The binder covered a mostly helical patch on an SCP2 domain-containing protein from Candidatus Thorarchaeota, where nonpolar side chains lay beside a short strand and a loop carrying a negative charge. The binder was a nanobody (VHH).

Target sequence: MTNDEIIAQIRELGKRFDDPKIQRRFKEFNKTLQFVFPDIDMQIYMRIGDAELLEVTEGTTDAEMTVTMDSAVFFRIMDKSESPMAAYQAGKLKTKGEVPDLLKLQKLML

Starting nanobody: QVQLQQSGGGLVQAGGSLRLSCAASGRTFSSGWTGWFRQAPGKEREFVGGIYLSDSRTTYADSVRGRFTISRDDAKATVYLQMNSLKPEDTAVYYCATLPAERLDDGFEGGLIWGQGTQVTVSS

Predicted structure:
């Protein structure tokens, strides 16, 4: 229902790299990311390179970072009605990856 | 609550070495993650290197790889940053920070416990 809505929100996330502050923050950041949405059995692979979203591909792929949440949680995070920290504390959001990479990723979502 | 006490900074000539210390107090220092960050004047704080305390696996920023080494002394609840081949570009306030094991997967800045900072100045 929601596959196209998820893809649209991923593309909106990628537009945040148009902000010069985000560009400076993510210069020389080259990492892979997978979003996992168990409620709709969907996985999205992404590659971030030098302040740019370089690819978005549906499917299961090994990635350096993984973020797992239900699709409704993702929509609320993107529209800012729920913070990522609140979602994590409620057990609605899980991350995996190197600590410095996850800290950087959080700066993109703000 | 864990508190972090830093030491070991100072002034050194380019090509020299320093060792920074980050000592934990108040709790056992056996799991979780400890990392080093630095902030030069007018710049954002940047990651330098870190260590996962369960298995001692280390990671480093590209700018310091091969020159800086992280080690630990569990008896003293201390993590060290050995800085070799120092360059003027390494001049910064260095901070250590720790993240408890139960928070390793969330990466949220509010979960970090920070040391007070120590100045490192590398003259040319």
């Amino acid at each position: 229902m929601t596959n196209d809505e998820i893809i649209a929100q991923i593309r909106e996330l990628g537009k945040r790299f148009d902000d010069p502050k985000i560009q400076r923050r993510f210069k020389e950041f080259n990492k892979t990311l997978q979003f996992v949405f168990p409620d709709i059995d969907m996985q999205i692979y992404m590659r971030i390179g030098d302040a740019e979203l370089l690819e978005v591909t549906e499917g299961t792929t090994d990635a350096e970072m993984t973020v797992t949440m239900d699709s409704a949680v993702f929509f609320r995070i993107m529209d800012k009605s729920e913070s990522p920290m609140a979602a994590y504390q409620a057990g609605k959001l899980k991350t995996k990856g190197e600590v410095p990479d996850l800290l950087k990723l959080q700066k993109l979502m703000l | 609550q864990v508190q972090l006490q830093q030491s070991g900074g100072g002034l050194v000539q380019a090509g020299g070495s320093l060792r920074l210390s980050c000592a934990a107090s108040g709790r056992t220092f056996s799991s979780g993650w400890t990392g080093w960050f630095r902030q030069a004047p007018g710049k954002e704080r940047e990651f330098v290197g870190g260590i996962y305390l369960s298995d001692s696996r280390t990671t480093y920023a590209d700018s310091v790889r091969g020159r800086f080494t992280i080690s630990r002394d569990d008896a003293k609840a201390t993590v060290y940053l050995q800085m070799n081949s120092l360059k003027p570009e390494d001049t910064a306030v260095y901070y250590c920070a720790t993240l408890p094991a139960e928070r390793l997967d969330d990466g949220f800045e509010g979960g970090l416990i920070w040391g007070q900072g120590t100045q490192v100045t590398v003259s040319s």

Residues were numbered sequentially along each chain, without an antibody scheme. Each variant was compared with the parent sequence, meaning the best design up to that point. Every gain, loss and tie, like every structure, was computed rather than measured.

## Variant 1

The binder's changes were tryptophan 33 to tyrosine, tyrosine 52 to lysine, aspartate 106 to isoleucine and leucine 112 to tyrosine. On the target, the old residues had touched, in turn, Val99 and Pro100; Glu98 and Val99; Tyr88 and Thr95; and Leu103. Computed binding went down sharply. No reliable placement emerged, leaving the cause unresolved.

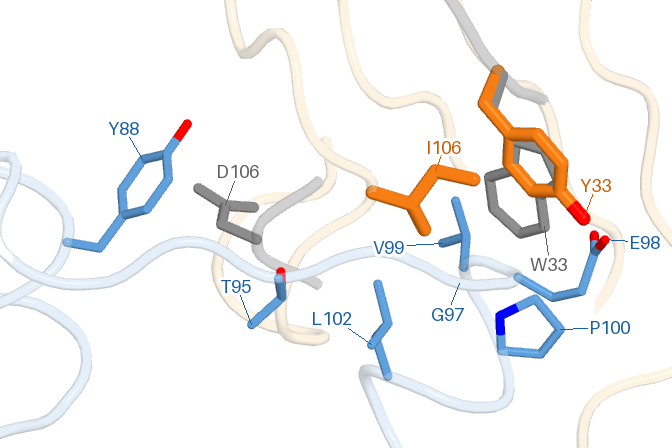
Aspartate 106 to isoleucine and tryptophan 33 to tyrosine on the parent's pose, with old side chains gray, new ones orange and target residues, including Tyr88 and Val99, blue. Here and below, any dashes link polar atoms that lie close in one sampled model; the discussion ignores those that don't recur across predictions.

## Variant 2

In CDR3, aspartate 106 went to asparagine and phenylalanine 108 to glutamate. The aspartate had contacted target Tyr88 and Thr95, and the ring had rested against Pro84, Met85, Tyr88, Leu93 and Gln106. The variant underperformed in silico. Its Asn106 made no lasting contact, and its Glu108 only grazed target Tyr88. A carboxylate probably suited this greasy patch poorly.

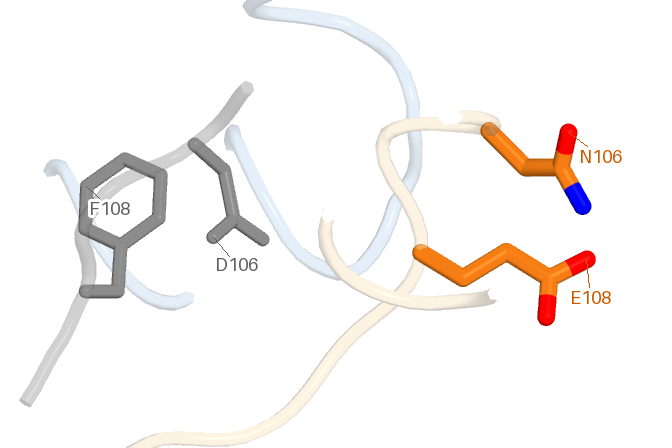
The binder's phenylalanine 108 to glutamate and aspartate 106 to asparagine changes, overlaid on the variant's pose.

## Variant 3

This variant changed arginine 57 to histidine, leucine 104 to methionine, glycine 107 to threonine and phenylalanine 108 to isoleucine. The arginine, in CDR2, had formed a salt bridge with target Glu98, the phenylalanine had lain against target Met85 and Tyr88, and the other two had made only glancing contacts. A large predicted loss followed, with no dependable model of the complex. Removing the salt bridge and the ring together may have cost too much.

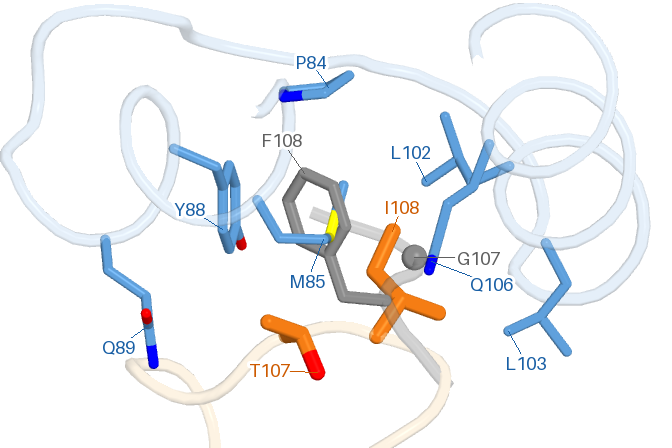
Phenylalanine 108 to isoleucine and glycine 107 to threonine, near target Met85, Tyr88 and Gln106.

## Variant 4

Binder tyrosine 52 went to histidine and aspartate 106 to glutamate. The tyrosine, in CDR2, had hydrogen-bonded to target Glu98 and the Val99 backbone, while the aspartate had leaned on target Tyr88. The pair came out far behind in the prediction, and the binder's position was uncertain. Histidine may have been too short to make the same bonds.

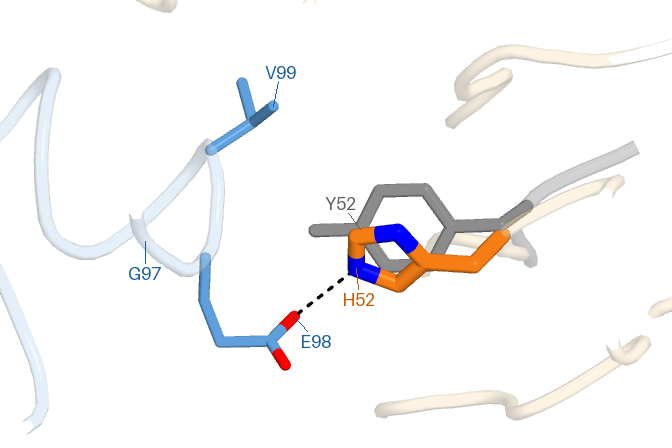
Tyrosine 52 to histidine beside target Gly97, Glu98 and Val99.

## Variant 5

The changes were tyrosine 52 to phenylalanine, removing the hydroxyl near target Glu98, and phenylalanine 108 to arginine, replacing the ring against target Met85 and Leu93. The predicted effect was strongly negative. Without a trustworthy pose, lost hydrogen bonding and a charge among nonpolar groups both remained plausible causes.

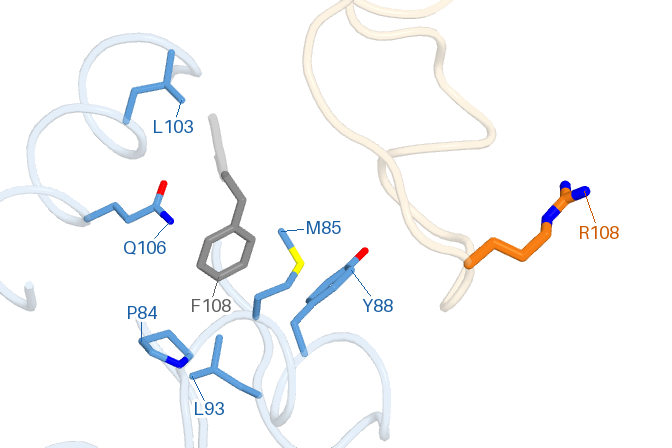
Phenylalanine 108 to arginine on the parent's pose, among target Met85, Tyr88 and Leu93.

## Variant 6

The same binder rings, facing target Glu98 and Met85 respectively, were changed again: tyrosine 52 to arginine and phenylalanine 108 to leucine. Computed binding fell steeply, and no convincing complex formed. Offering the target's glutamate a positive charge while keeping position 108 nonpolar was apparently insufficient, which suggested that shape mattered too.

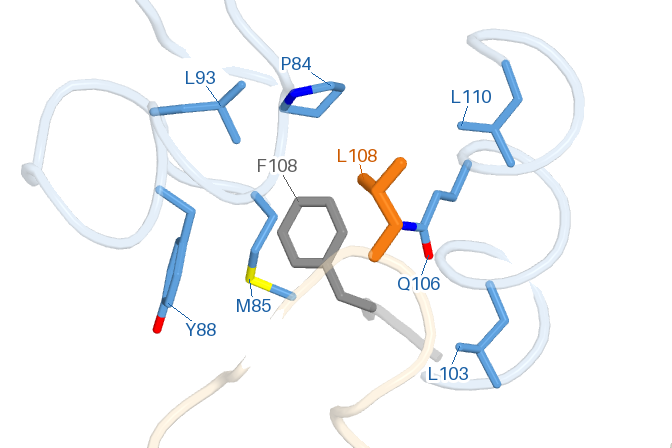
Phenylalanine 108 to leucine on the parent's pose, with target Met85, Tyr88 and Leu93.

## Variant 7

CDR3 received arginine 103 to leucine, aspartate 105 to asparagine, aspartate 106 to asparagine and glutamate 109 to alanine. The arginine had brushed target Tyr88, both aspartate backbones had hydrogen-bonded to target Thr95, and the glutamate had made a backbone hydrogen bond to target Gln106 and a salt bridge with Lys107. The variant outperformed the parent sequence in silico and replaced it.

Those bonds were gone, but binder Ala109 now nestled against target Leu102 and Leu103. Binder Phe108 left target Met85 and Tyr88 for Thr95 and Leu105, and its backbone bonded to Gln106. Shedding charges may have let the loop settle onto a nonpolar surface, although no single change could be credited.

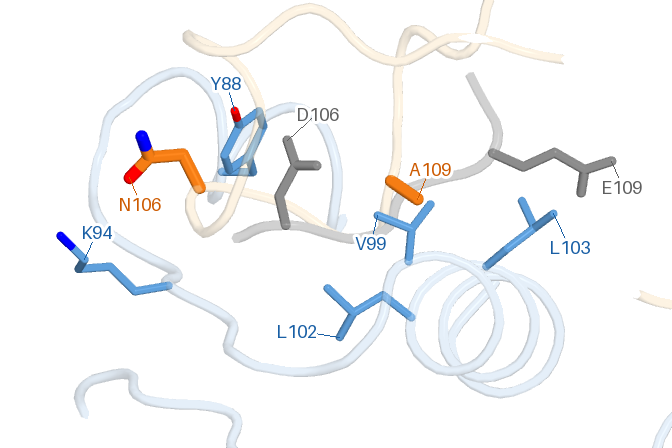
Glutamate 109 to alanine and aspartate 106 to asparagine, with target Tyr88, Leu102 and Leu103.

## Variant 8

In the new parent sequence, leucine 104 went to glutamine and leucine 112 to valine. The first had skimmed target Val99, and the second had pressed against target Leu103. The result was a predicted gain, and both changes were carried forward.

Binder Gln104 made a backbone hydrogen bond to target Tyr88, and Val112 kept the contact with target Leu103. Binder Ala109 moved from target Leu102 and Leu103 to Met85, while binder Trp33 picked up contact with target Pro100. The benefit may have come from a reseating of CDR3 more than from either side chain.

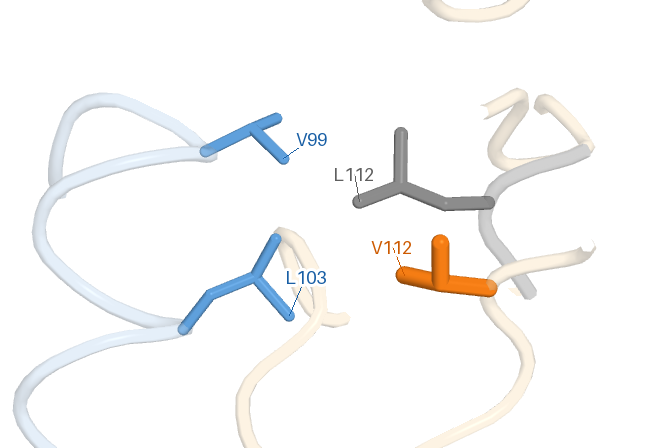
Leucine 112 to valine beside target Val99 and Leu103.

## Variant 9

The binder's changes were leucine 99 to phenylalanine, glycine 107 to alanine, phenylalanine 108 to tyrosine and alanine 109 to arginine. On the target, the leucine had touched Val99, the glycine backbone had bonded to Gln106, the ring had sat among Leu93, Leu105, Met109 and Leu110, and the alanine had met Pro84, Met85 and Tyr88. Computed binding dropped a long way.

The binder shifted. Its Phe99 spread across target Met85, Tyr88, Val99 and Leu103, but its Ala107 and Tyr108 held no stable contact. Every replacement was larger, so crowding may have displaced the loop.

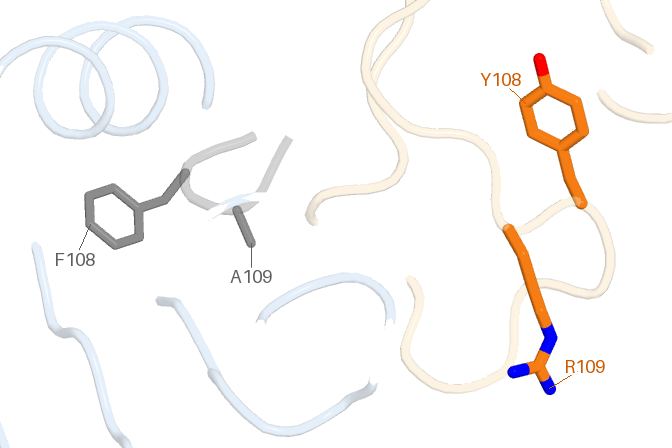
The binder's phenylalanine 108 to tyrosine and alanine 109 to arginine changes, overlaid on the variant's pose.

## Variant 10

Binder leucine 99, against target Val99, went to isoleucine, and phenylalanine 108, against target Leu93 and Leu105, went to histidine. This variant fell far behind in the prediction. In an altered pose, the isoleucine only grazed target Val99 and the histidine only brushed target Gln89. A smaller, more polar ring was probably a poor match for the leucines.

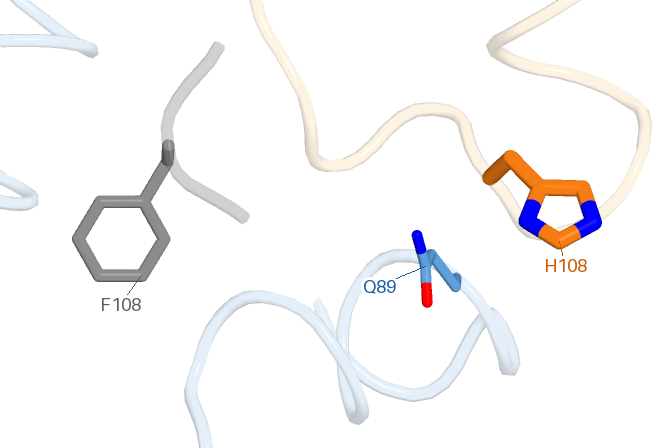
Phenylalanine 108 to histidine, with target Gln89.

## Variant 11

Glutamine 104 went to glutamate and asparagine 105 to glycine in CDR3. Both old residues had contacted target Tyr88, and the asparagine backbone had bonded to target Thr95. Computed binding was essentially unchanged, and the parent sequence stayed. Binder Glu104 merely skimmed Tyr88, but Gly105 kept the Thr95 bond. That bond needs no side chain, which may explain the tolerance.

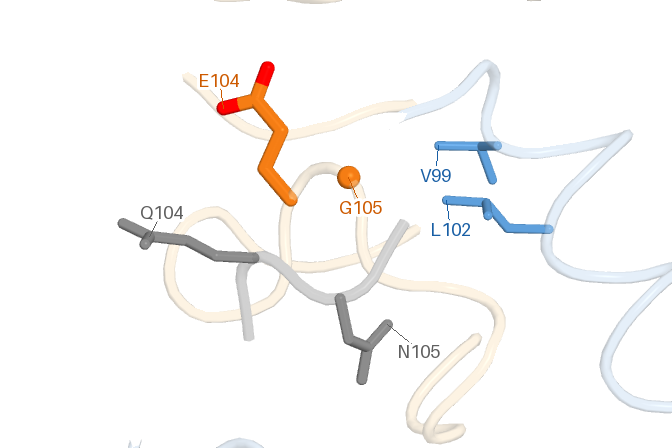
Asparagine 105 to glycine and glutamine 104 to glutamate, with target Val99 and Leu102.

## Variant 12

This variant combined asparagine 105 to phenylalanine with alanine 109 to arginine. The asparagine had touched target Tyr88 and Thr95, and the alanine target Pro84, Met85 and Tyr88. The predicted loss was large. Neither new residue found a lasting partner, and binder Phe108 lost its packing with target Thr95 and Leu105 and its bond to Gln106. The added bulk likely disturbed the neighbouring loop.

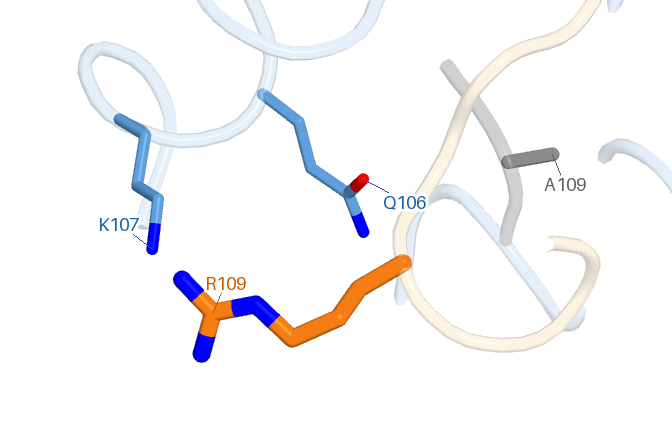
Alanine 109 to arginine, with target Gln106 and Lys107.

## Variant 13

The binder's changes were tryptophan 33 to tyrosine, threonine 59 to valine, leucine 103 to asparagine and glycine 111 to glutamine. The CDR1 tryptophan had covered target Val99 and Pro100, while the others had lightly touched target Glu98, Tyr88 and Met85, respectively. The predicted effect was negative. Binder Tyr33 kept Val99 but not Pro100, and binder Ala109 lost target Met85. Reduced nonpolar coverage was a plausible cause.

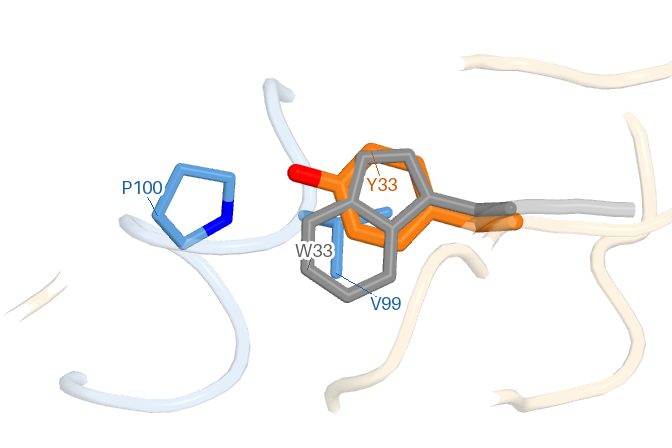
Tryptophan 33 to tyrosine beside target Val99 and Pro100.

## Variant 14

Binder tyrosine 52, bonded to target Glu98 and Val99, went to tryptophan, and phenylalanine 108, among the target's leucines, went to histidine. The variant underperformed heavily in silico and could not be placed reliably. Both replacements were aromatic, so a ring alone seemed inadequate at one or both sites.

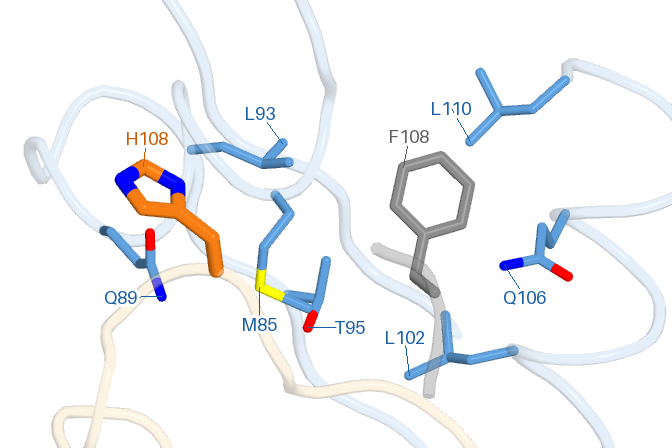
Phenylalanine 108 to histidine on the parent's pose, with target Leu93, Thr95, Gln106 and Leu110.

## Variant 15

Here the binder took serine 54 to glutamate, alanine 101 to proline, asparagine 105 to aspartate and alanine 109 to glycine. The first two had lacked steady contacts, while the asparagine had engaged target Tyr88 and Thr95, and Ala109 target Pro84, Met85 and Tyr88. Computed binding went down markedly.

Binder Asp105 only grazed target Tyr88 and Gly109 only brushed target Leu103, although framework Phe37 gained contact with target Pro100. Losing the alanine's methyl group, adding charge or constraining the loop with proline could each have contributed.

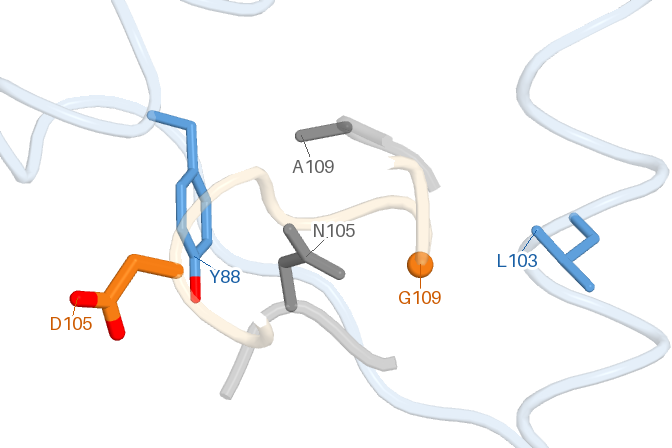
Asparagine 105 to aspartate and alanine 109 to glycine, with target Tyr88 and Leu103.

## Variant 16

The binder's changes were tyrosine 52 to arginine, leucine 103 to tyrosine, glycine 110 to phenylalanine and valine 112 to serine. On the target, the tyrosine had bonded to Glu98 and Val99, the leucine had brushed Tyr88, the glycine had skimmed Met85 and Gln106, and the valine had rested on Leu103. The prediction put this variant far behind. No credible pose emerged, so contacts could not explain the loss.

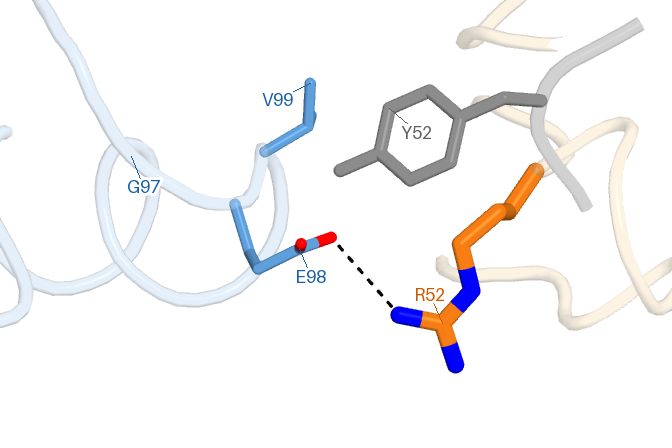
Tyrosine 52 to arginine beside target Gly97, Glu98 and Val99.

## Variant 17

This variant changed tyrosine 52 to phenylalanine, arginine 57 to glycine, phenylalanine 108 to leucine and valine 112 to threonine. The first two had held target Glu98, the ring had lain against target Leu93 and Leu105, and the valine had met target Leu103. There was a large predicted loss, with no settled placement. Stripping Glu98 of both polar partners while shrinking the side chain at 108 may have weakened both regions at once.

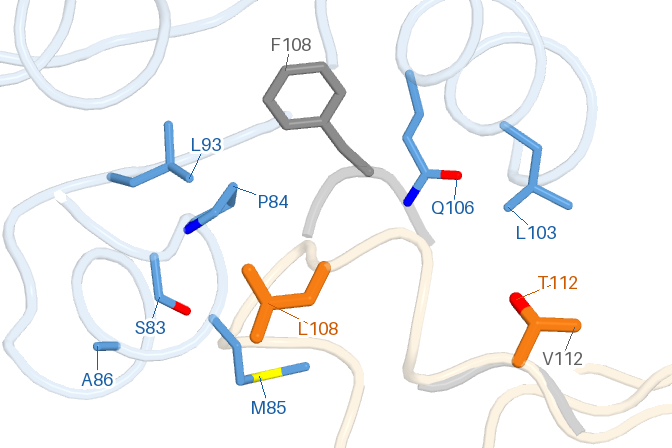
Phenylalanine 108 to leucine and valine 112 to threonine on the parent's pose, with target Met85, Leu93, Leu103 and Gln106.

## What the predictions favored

Variant 8 was the best design and came out far ahead of the start in the prediction, with a confidently modelled interface. It carried arginine 103 to leucine, leucine 104 to glutamine, aspartates 105 and 106 to asparagine, glutamate 109 to alanine and leucine 112 to valine.

Final sequence: QVQLQQSGGGLVQAGGSLRLSCAASGRTFSSGWTGWFRQAPGKEREFVGGIYLSDSRTTYADSVRGRFTISRDDAKATVYLQMNSLKPEDTAVYYCATLPAELQNNGFAGGVIWGQGTQVTVSS

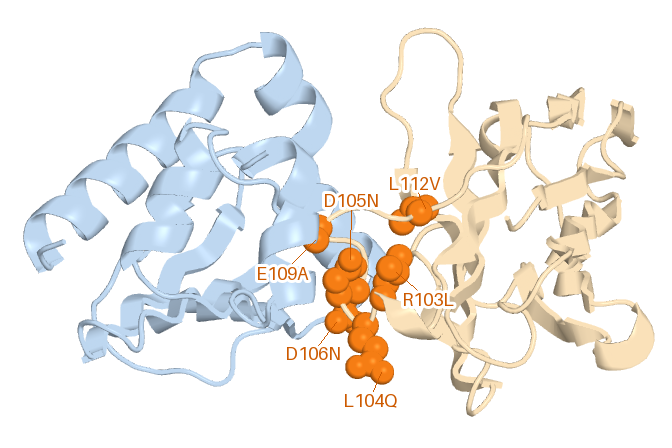
The whole final complex, with the target pale blue, the binder pale orange and side chains that differ from the start as orange spheres.

Because changes always came in groups, the preferences at single positions were inferences. The predictions favored keeping binder Tyr52, whose ring and hydroxyl suited target Glu98 and Val99, and binder Phe108, a nonpolar ring among target Leu93, Leu105, Met109 and Leu110. Every variant that replaced either did worse, even with a close chemical relative. Supporting contacts came from binder Trp33 over target Val99 and Pro100, binder Leu99 on target Val99, and salt bridges from binder Arg57 to target Glu98 and from framework Glu44 to target Arg24 and Arg25.

Around Phe108, the predictions favored a largely uncharged stretch of CDR3 whose backbone could bond to target Tyr88, Thr95 and Gln106. That meant glycine at binder position 107, alanine at 109 and a modest aliphatic side chain at 112, while glutamate at 104 with glycine at 105 was tolerated. They disfavored variants with charged or polar replacements at 108, bulky side chains at 105 and 109, or a loss of the hydrogen bonding to target Glu98.